Design review of a minibinder against the copper chaperone PCu(A)C

The target was the copper chaperone PCu(A)C from Gammaproteobacteria, possibly a single domain of it: MGRFLLSALLFTALNAQAELIMLDGHVRAMPPGQPNTAAFLQLKNTGTQTITLVGANTPAAKKSEYHTHTMNDKGVMSMSQVPSIEVKPGQVFKFKSGAHHVMLMGLSKPLTPGEKIKLTLQDTQGQNYTYQVPVVSLLDKKPMNHNHHHHHGQE

The starting design was an 84-residue minibinder: SEEEDEENLALVEKVIEKKPEEVMDIVMMLWIDTQRGMDAEKLAEALAKYYKVPLRAVRFILRVIKEGDAEKLQKIMEKLYAAQ

In silico complex, binder last:
Amino acid sequence: MGRFLLSALLFTALNAQAELIMLDGHVRAMPPGQPNTAAFLQLKNTGTQTITLVGANTPAAKKSEYHTHTMNDKGVMSMSQVPSIEVKPGQVFKFKSGAHHVMLMGLSKPLTPGEKIKLTLQDTQGQNYTYQVPVVSLLDKKPMNHNHHHHHGQE
Amino acid sequence: SEEEDEENLALVEKVIEKKPEEVMDIVMMLWIDTQRGMDAEKLAEALAKYYKVPLRAVRFILRVIKEGDAEKLQKIMEKLYAAQ
């Protein structure tokens, strides 16, 4: 009569996510049938090296790109893909509407407010940074606080 | 006409005062589809309905983008950035 001694060693792989943390983020919900949306993130580099982001992907979309809005000296607006984003040591980099954002193109299904999607950013060194990003609709947006006491810069 | 364009621009500016983030989304999505050579008229209709923004305003934004009217696009974007 054989006896199996099963030693289940549970190895938890520590992900090196701590060097680029997401302080805040959301993906915009869009009408059903709209194939594209955007993610807006606030990222902090807690490490000692500049992180140069060059890629993004999510199972929720066929393609992800970094985009920005720029206006030249003549006031001509341009919205275009940018090949990379640098986040310096200690820097908080904000992707926001009207500035940098992560364009998510070819959505596999409509995104429902309140669900979370997996978003992975990749740097020039091949390091992946993976986040669970909530889907938010402007139809349910919360009021902004327009009156900051003392008018201090937010750090 | 120039007069009609000024009326449409004024309408867009009023919508921005009330719904700046929605109009920024509209510009972003219409821009992407237009740059990819797609017909964005159906998108304009869908976004106007979804965000409850006058279709005439959204169609004017689409026309400004499609025609490359840098002066009117600049005015729209300046109003959007001022509302941030």

All structures and shifts in binding described here were predicted by computation, and none was measured.

The first design made the change D25Y, which was predicted to be very harmful. In the starting baseline, Asp25 on the binder's second helix formed a salt bridge with target Arg28 and lay against target Met30. With tyrosine there, the binder could not be placed reliably on the target. The lost negative charge and the bulk of the ring may both have contributed, and Asp25 was kept.

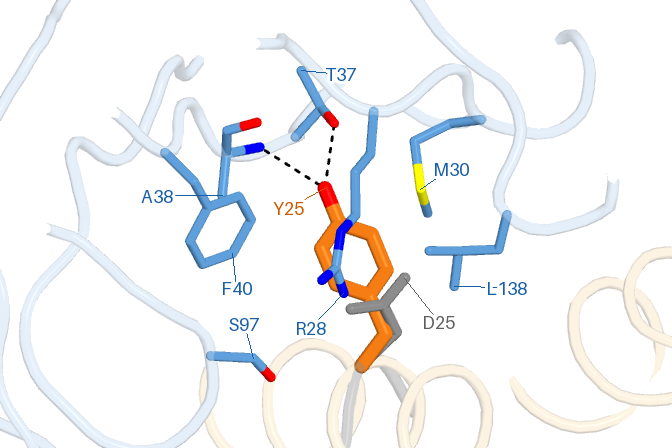
D25Y, with the old side chain in gray, the new one in orange, and target residues including Arg28, Met30 and Phe40 in blue. Here and below, any dashes link polar atoms that lie close in one sampled model; a bond that most other predictions lack is treated as absent in the text.

With Y50E, on the binder's third helix, predicted binding was far weaker. Tyr50 had covered a nonpolar patch made of target Met30, Pro31 and Leu139, whereas the glutamate variant had no dependable binding arrangement. A carboxylate is costly to remove from water and was probably a poor substitute for a ring on that surface.

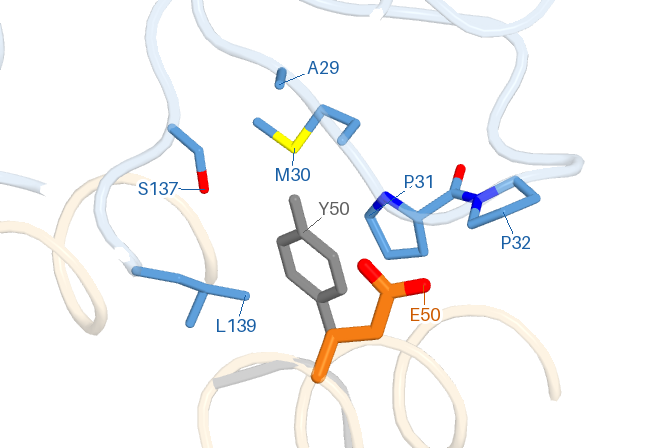
Y50E laid onto the baseline's pose, beside target Met30, Pro31 and Leu139.

R36L was computed to be highly unfavorable. Arg36, on the binder's second helix, had rested against target Met105 without forming a salt bridge to the target. Leucine might seem a natural partner for methionine, yet the modelled complex became uncertain. The original contact did not explain so large a loss.

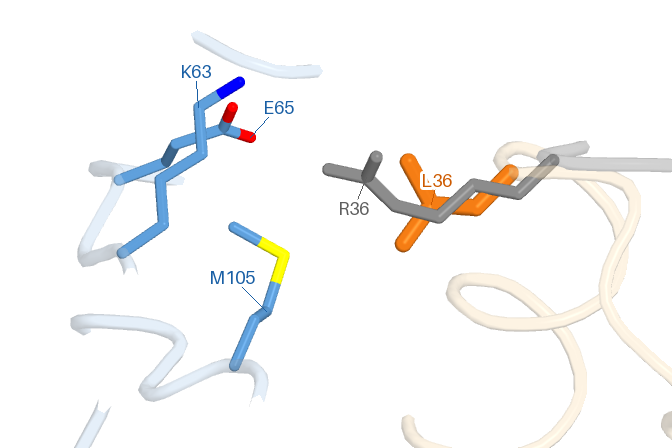
R36L, shown with target Lys63, Glu65 and Met105.

The change D25E was predicted to be very harmful. Glutamate retained the charge with which binder Asp25 had paired with target Arg28, but no trustworthy complex emerged. Since a single extra methylene was enough to do this, the position appeared to depend on the short reach of aspartate, a reading that also fit the tyrosine result.

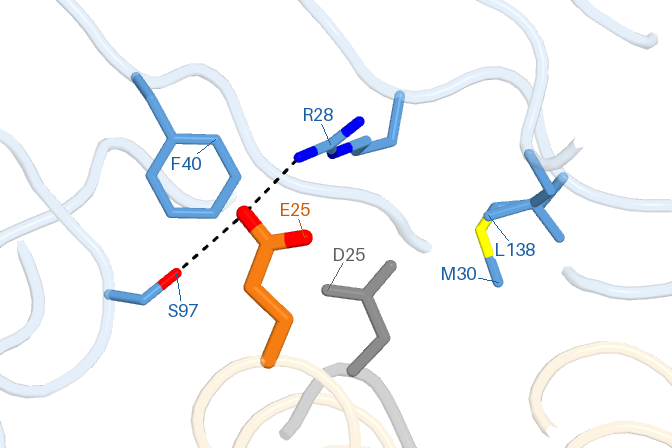
D25E, shown with target Arg28, Met30 and Phe40.

Y50V made predicted binding much weaker. Valine is nonpolar, but it is short and branched, and probably could not span target Met30, Pro31 and Leu139 as the tyrosine had. The binder's placement was left in doubt. Together with the glutamate variant, this suggested that the patch needed a broad side chain and that hydrophobicity alone was insufficient.

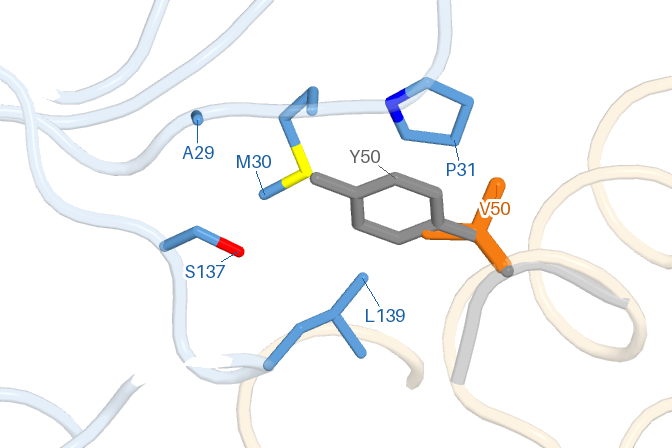
Y50V laid onto the baseline's pose, beside target Met30, Pro31 and Leu139.

The next design, M29Q, was computed to be strongly unfavorable. From the binder's second helix, Met29 had reached among target Met30, Asn36, Thr37 and Met103. Glutamine has a similar length, but its polar amide may have been hard to accommodate between the target's methionines. No reliable contacts could be assigned to it, and the starting design remained the baseline.

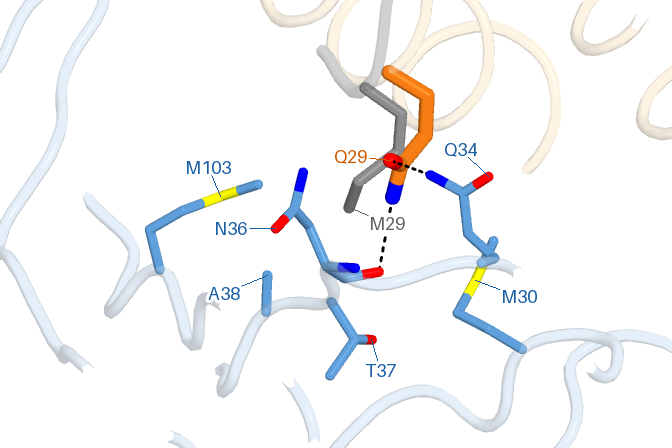
M29Q, shown with target Met30, Asn36, Thr37 and Met103.

L47Y was predicted to be helpful. Leu47, on the binder's third helix, had leaned on target Pro31. Tyrosine preserved that contact and added a hydrogen bond to target Gln34, so a ring with a polar tip seemed well suited to this loop. Elsewhere, binder Asp33 switched its hydrogen bond from target Asn36 to Gln34, and binder Met38 met target Pro35. Binder Asp25 lost its contact with target Met30, as did binder Met29 with target Thr37. The gain may have reflected this resettling as well as the new bond, and Tyr47 was carried into the new baseline.

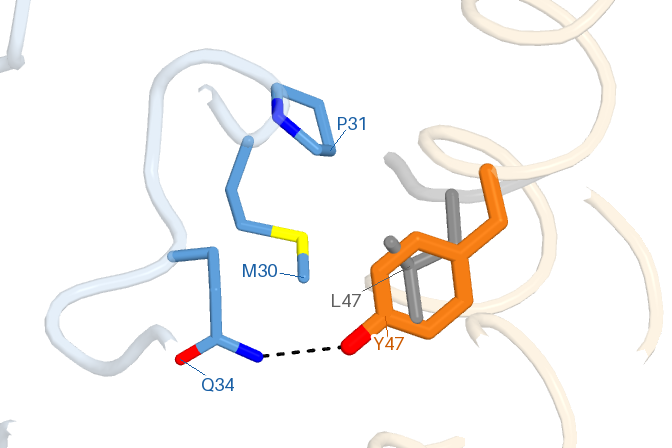
L47Y, shown with target Met30, Pro31 and Gln34.

For W31M, predicted binding was weaker than that of the new baseline. Trp31, on the binder's second helix, had lain along the target strand bearing Ser78 and Met79. Methionine touched the same residues, so the identity of the partners did not account for the difference. The broad, rigid indole plausibly covered the strand better than a flexible chain, and it was retained.

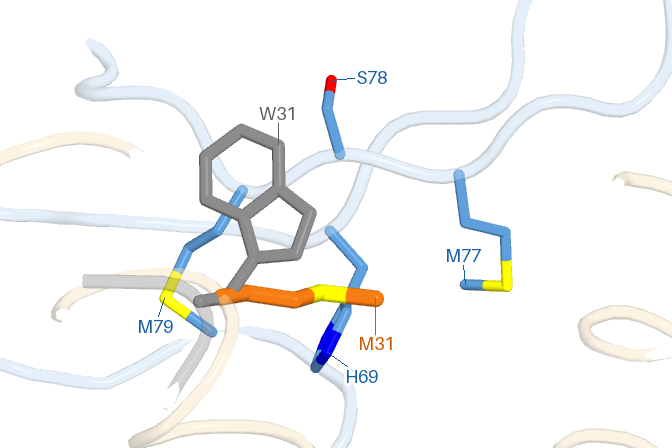
W31M, shown with target His69, Met77, Ser78 and Met79.

L43Q was predicted to be harmless, with no clear benefit. Leu43, on the binder's third helix, had only grazed target Gly33 and Gln34. Glutamine formed a hydrogen bond to Gln34, but binder Asp33 lost its own bond to that residue, so one interaction may simply have replaced another. New contacts of binder Met28 with target Met103 and binder Tyr50 with target Pro32 did not tip the balance. The baseline kept Leu43.

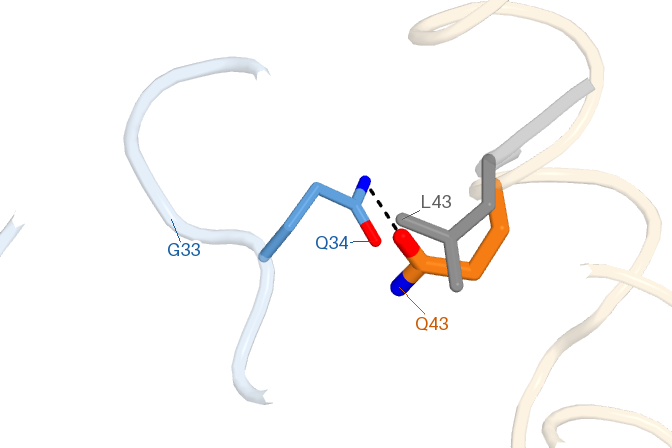
L43Q, shown with target Gly33 and Gln34.

The change E21Y was computed to be very unfavorable. Glu21, on the binder's second helix, had touched target Leu138 and formed a salt bridge with target Lys141. The tyrosine variant yielded no convincing complex. A neutral ring could not replace the charge pair, which may explain the loss, although its bulk could also have interfered.

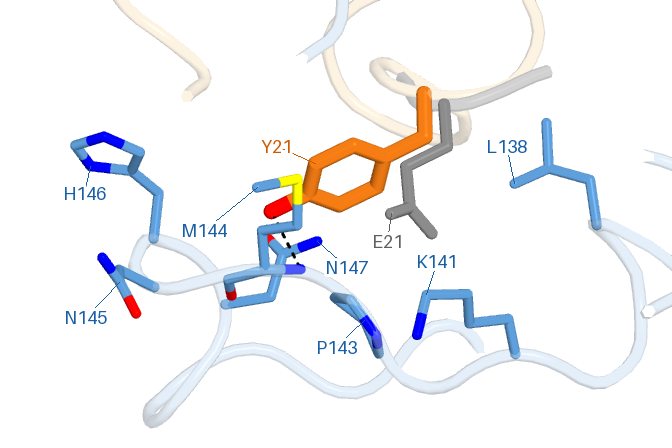
E21Y, shown with target Leu138, Lys141 and the stretch from Pro143 to Asn147.

With M29L, predicted binding was far weaker. In this baseline, binder Met29 contacted target Met30, Gln34, Asn36 and Met103. Leucine held on to Met30 and Gln34 but no longer reached Asn36 or Met103. Binder Tyr50 also lost a hydrogen bond to target Ser137 while gaining contact with target Pro32, and binder Tyr51 came away from target Leu138. The shorter, branched side chain apparently fit the site poorly despite being nonpolar.

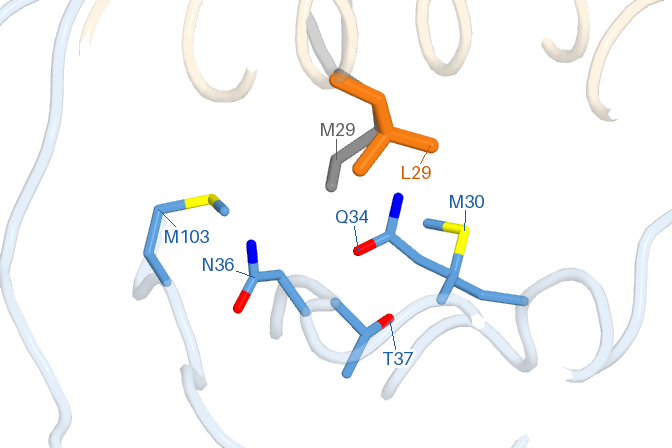
M29L, shown with target Met30, Gln34, Asn36 and Met103.

Y51I was predicted to be severely harmful. Tyr51, on the binder's third helix, had sat against target Leu138, and with isoleucine the binder had no well-defined position on the target. Isoleucine branches close to the backbone and may have lacked the reach or flat face needed to meet that leucine.

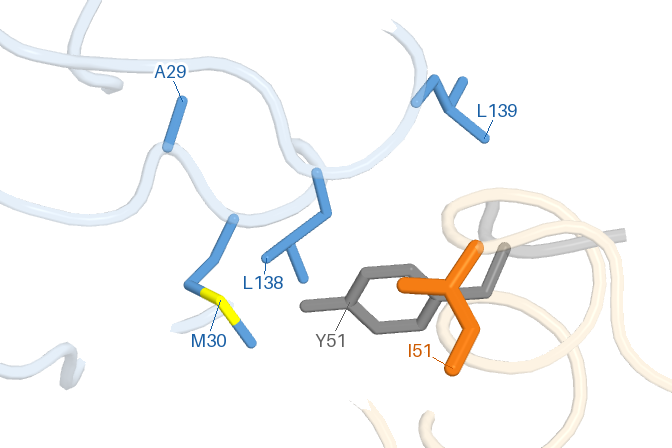
Y51I, shown with target Ala29, Met30, Leu138 and Leu139.

The M29A design was computed to be highly unfavorable. Alanine removed most of the side chain that had extended toward target Met30, Gln34, Asn36 and Met103, and the resulting complex was too uncertain to interpret. Alongside glutamine and leucine, it suggested that the site called for methionine's combination of length, flexibility and nonpolar character.

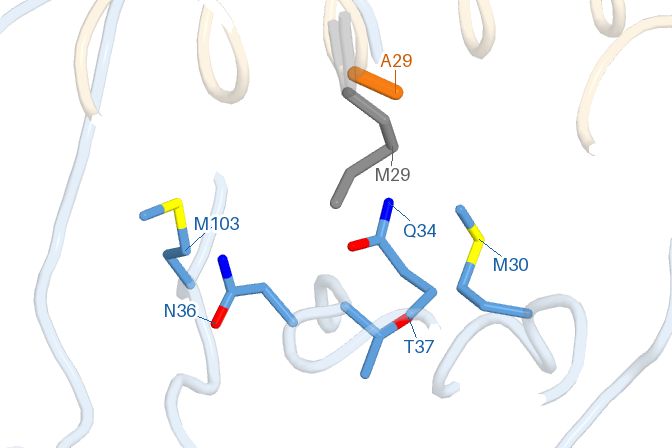
M29A, shown with target Met30, Gln34, Asn36 and Met103.

Y51L left predicted binding much weaker. The contact of binder Tyr51 with target Leu138 again gave way to an unreliable placement. Leucine is well tolerated in helices and lacks isoleucine's branch near the backbone, so removal of the tyrosine ring was the likelier common cause. Tyr51 stayed in the baseline.

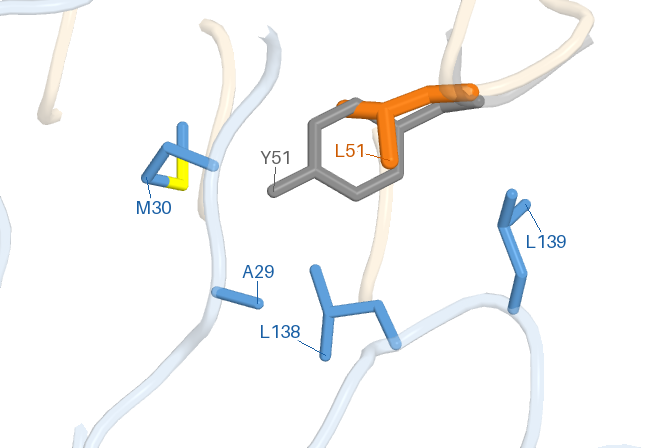
Y51L, shown with target Ala29, Met30, Leu138 and Leu139.

Y81R, on the binder's fifth helix, was predicted to be harmful. Tyr81 had lain against target Gly98 and hydrogen bonded to its backbone, whereas arginine merely brushed target Met71. The salt bridge from binder Glu21 to target Lys141 also disappeared, along with the contact between binder Met24 and target Ser97. Glycine leaves the backbone accessible, which probably suited the close approach of a ring and its hydroxyl. The change was dropped.

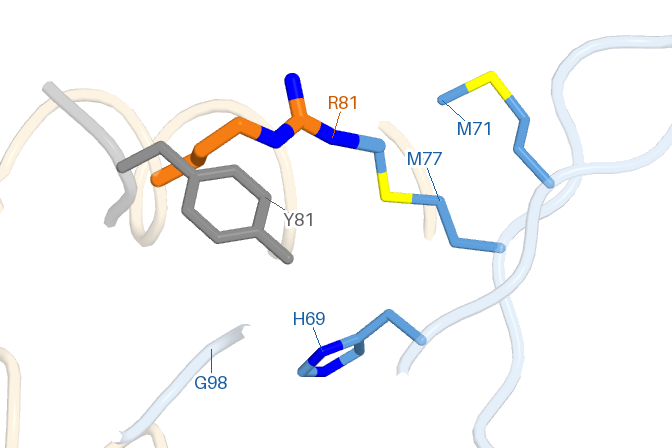
Y81R, shown with target His69, Met71, Met77 and Gly98.

With I32F, predicted binding was far stronger. Ile32, on the binder's second helix, had touched target Met79 and Met103. Phenylalanine kept both and extended to target Asn36, His67 and Met105. Aromatic rings pack well against methionine, and this one probably filled space that isoleucine had left open. Binder Asp33 regained its hydrogen bond to target Asn36 and binder Tyr47 reached target Met30, while contacts of binder Met29 with target Gln34 and binder Arg36 with target Met105 were lost. This design, carrying both Phe32 and Tyr47, became the baseline.

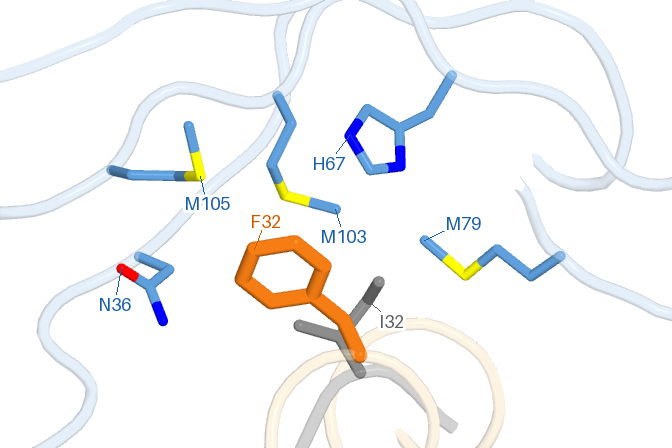
I32F, shown with target Asn36, His67, Met79, Met103 and Met105.

A46S was computed to be roughly neutral. Ala46, on the binder's third helix, had rested on target Pro31, and serine instead formed a hydrogen bond to the backbone of target Pro32. The bond may only have repaid the lost packing and the cost of taking a hydroxyl out of water. Ala46 was retained.

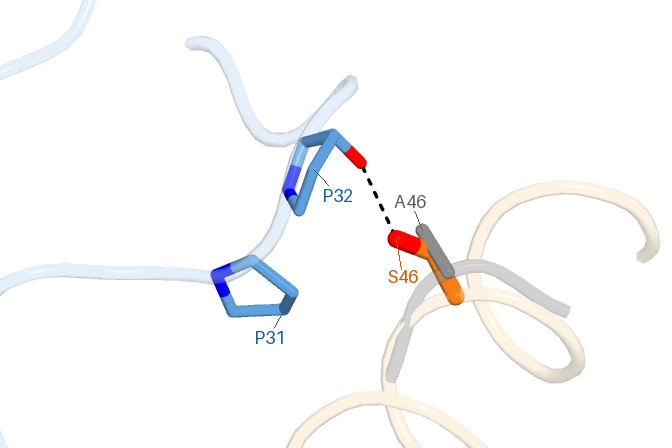
A46S, shown with target Pro31 and Pro32.

The change Y47Q was predicted to be harmful. Binder Tyr47 had covered target Met30 and Pro31 and hydrogen bonded to target Gln34. Glutamine made only a glancing contact with Pro31 and did not reproduce the bond. Binder Met29, Tyr50 and Tyr51 picked up contacts with target Gln34, Pro32 and Pro31, respectively, without making up the difference. The ring seemed to matter both for packing and for positioning the polar group, and Tyr47 stayed.

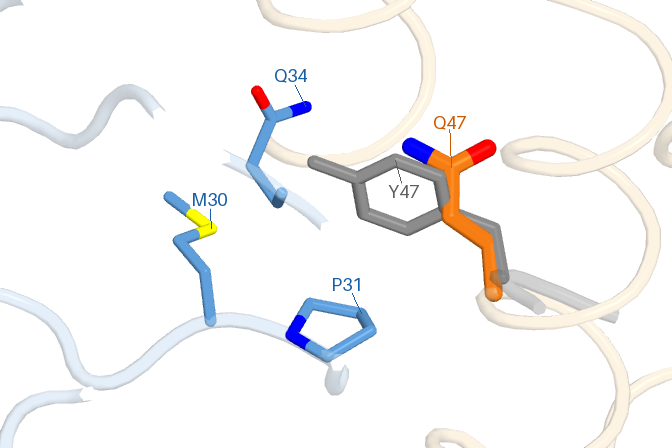
Y47Q, shown with target Met30, Pro31 and Gln34.

The best design overall combined L47Y and I32F, with a confidently modelled interface and far stronger predicted binding than the starting design. Its sequence was: SEEEDEENLALVEKVIEKKPEEVMDIVMMLWFDTQRGMDAEKLAEAYAKYYKVPLRAVRFILRVIKEGDAEKLQKIMEKLYAAQ

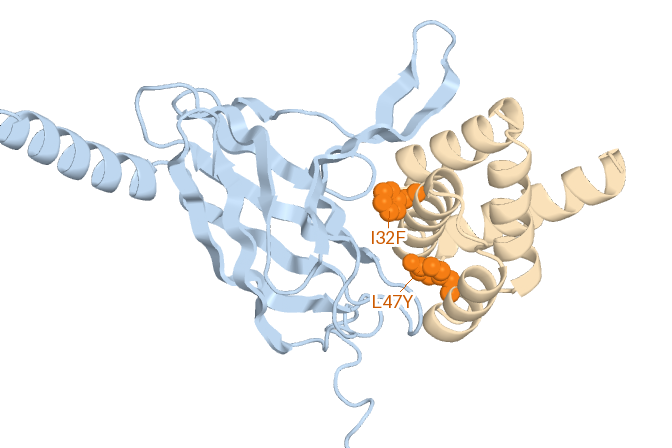
The whole final complex, with the target in pale blue, the binder in pale orange, and the side chains changed by I32F and L47Y as orange spheres.

Taken together, the predictions favored a binder whose second helix presented large nonpolar side chains to the target's methionine-rich surface. Binder position 32 did best with phenylalanine against target Met79, Met103 and Met105, position 29 with methionine between target Met30 and Met103, and position 31 with tryptophan along target Ser78 and Met79. On the binder's third helix, tyrosines at 47, 50 and 51 were favored for covering the target loops around Pro31 and Leu138, with Tyr47 also bonding to target Gln34. Binder Tyr81 supplied a similar mix of packing and hydrogen bonding at target Gly98.

The predictions also favored keeping the binder's short Asp25 opposite target Arg28, its Glu21 opposite target Lys141 and, for less clear reasons, its Arg36. Binder positions 43 and 46 tolerated the polar changes tried, but their new hydrogen bonds brought no clear predicted gain. The changes to avoid were replacing interface rings with aliphatic or polar side chains, putting tyrosine in place of the salt-bridging acids, and making seemingly conservative swaps such as D25E or M29L where length and shape appeared to matter.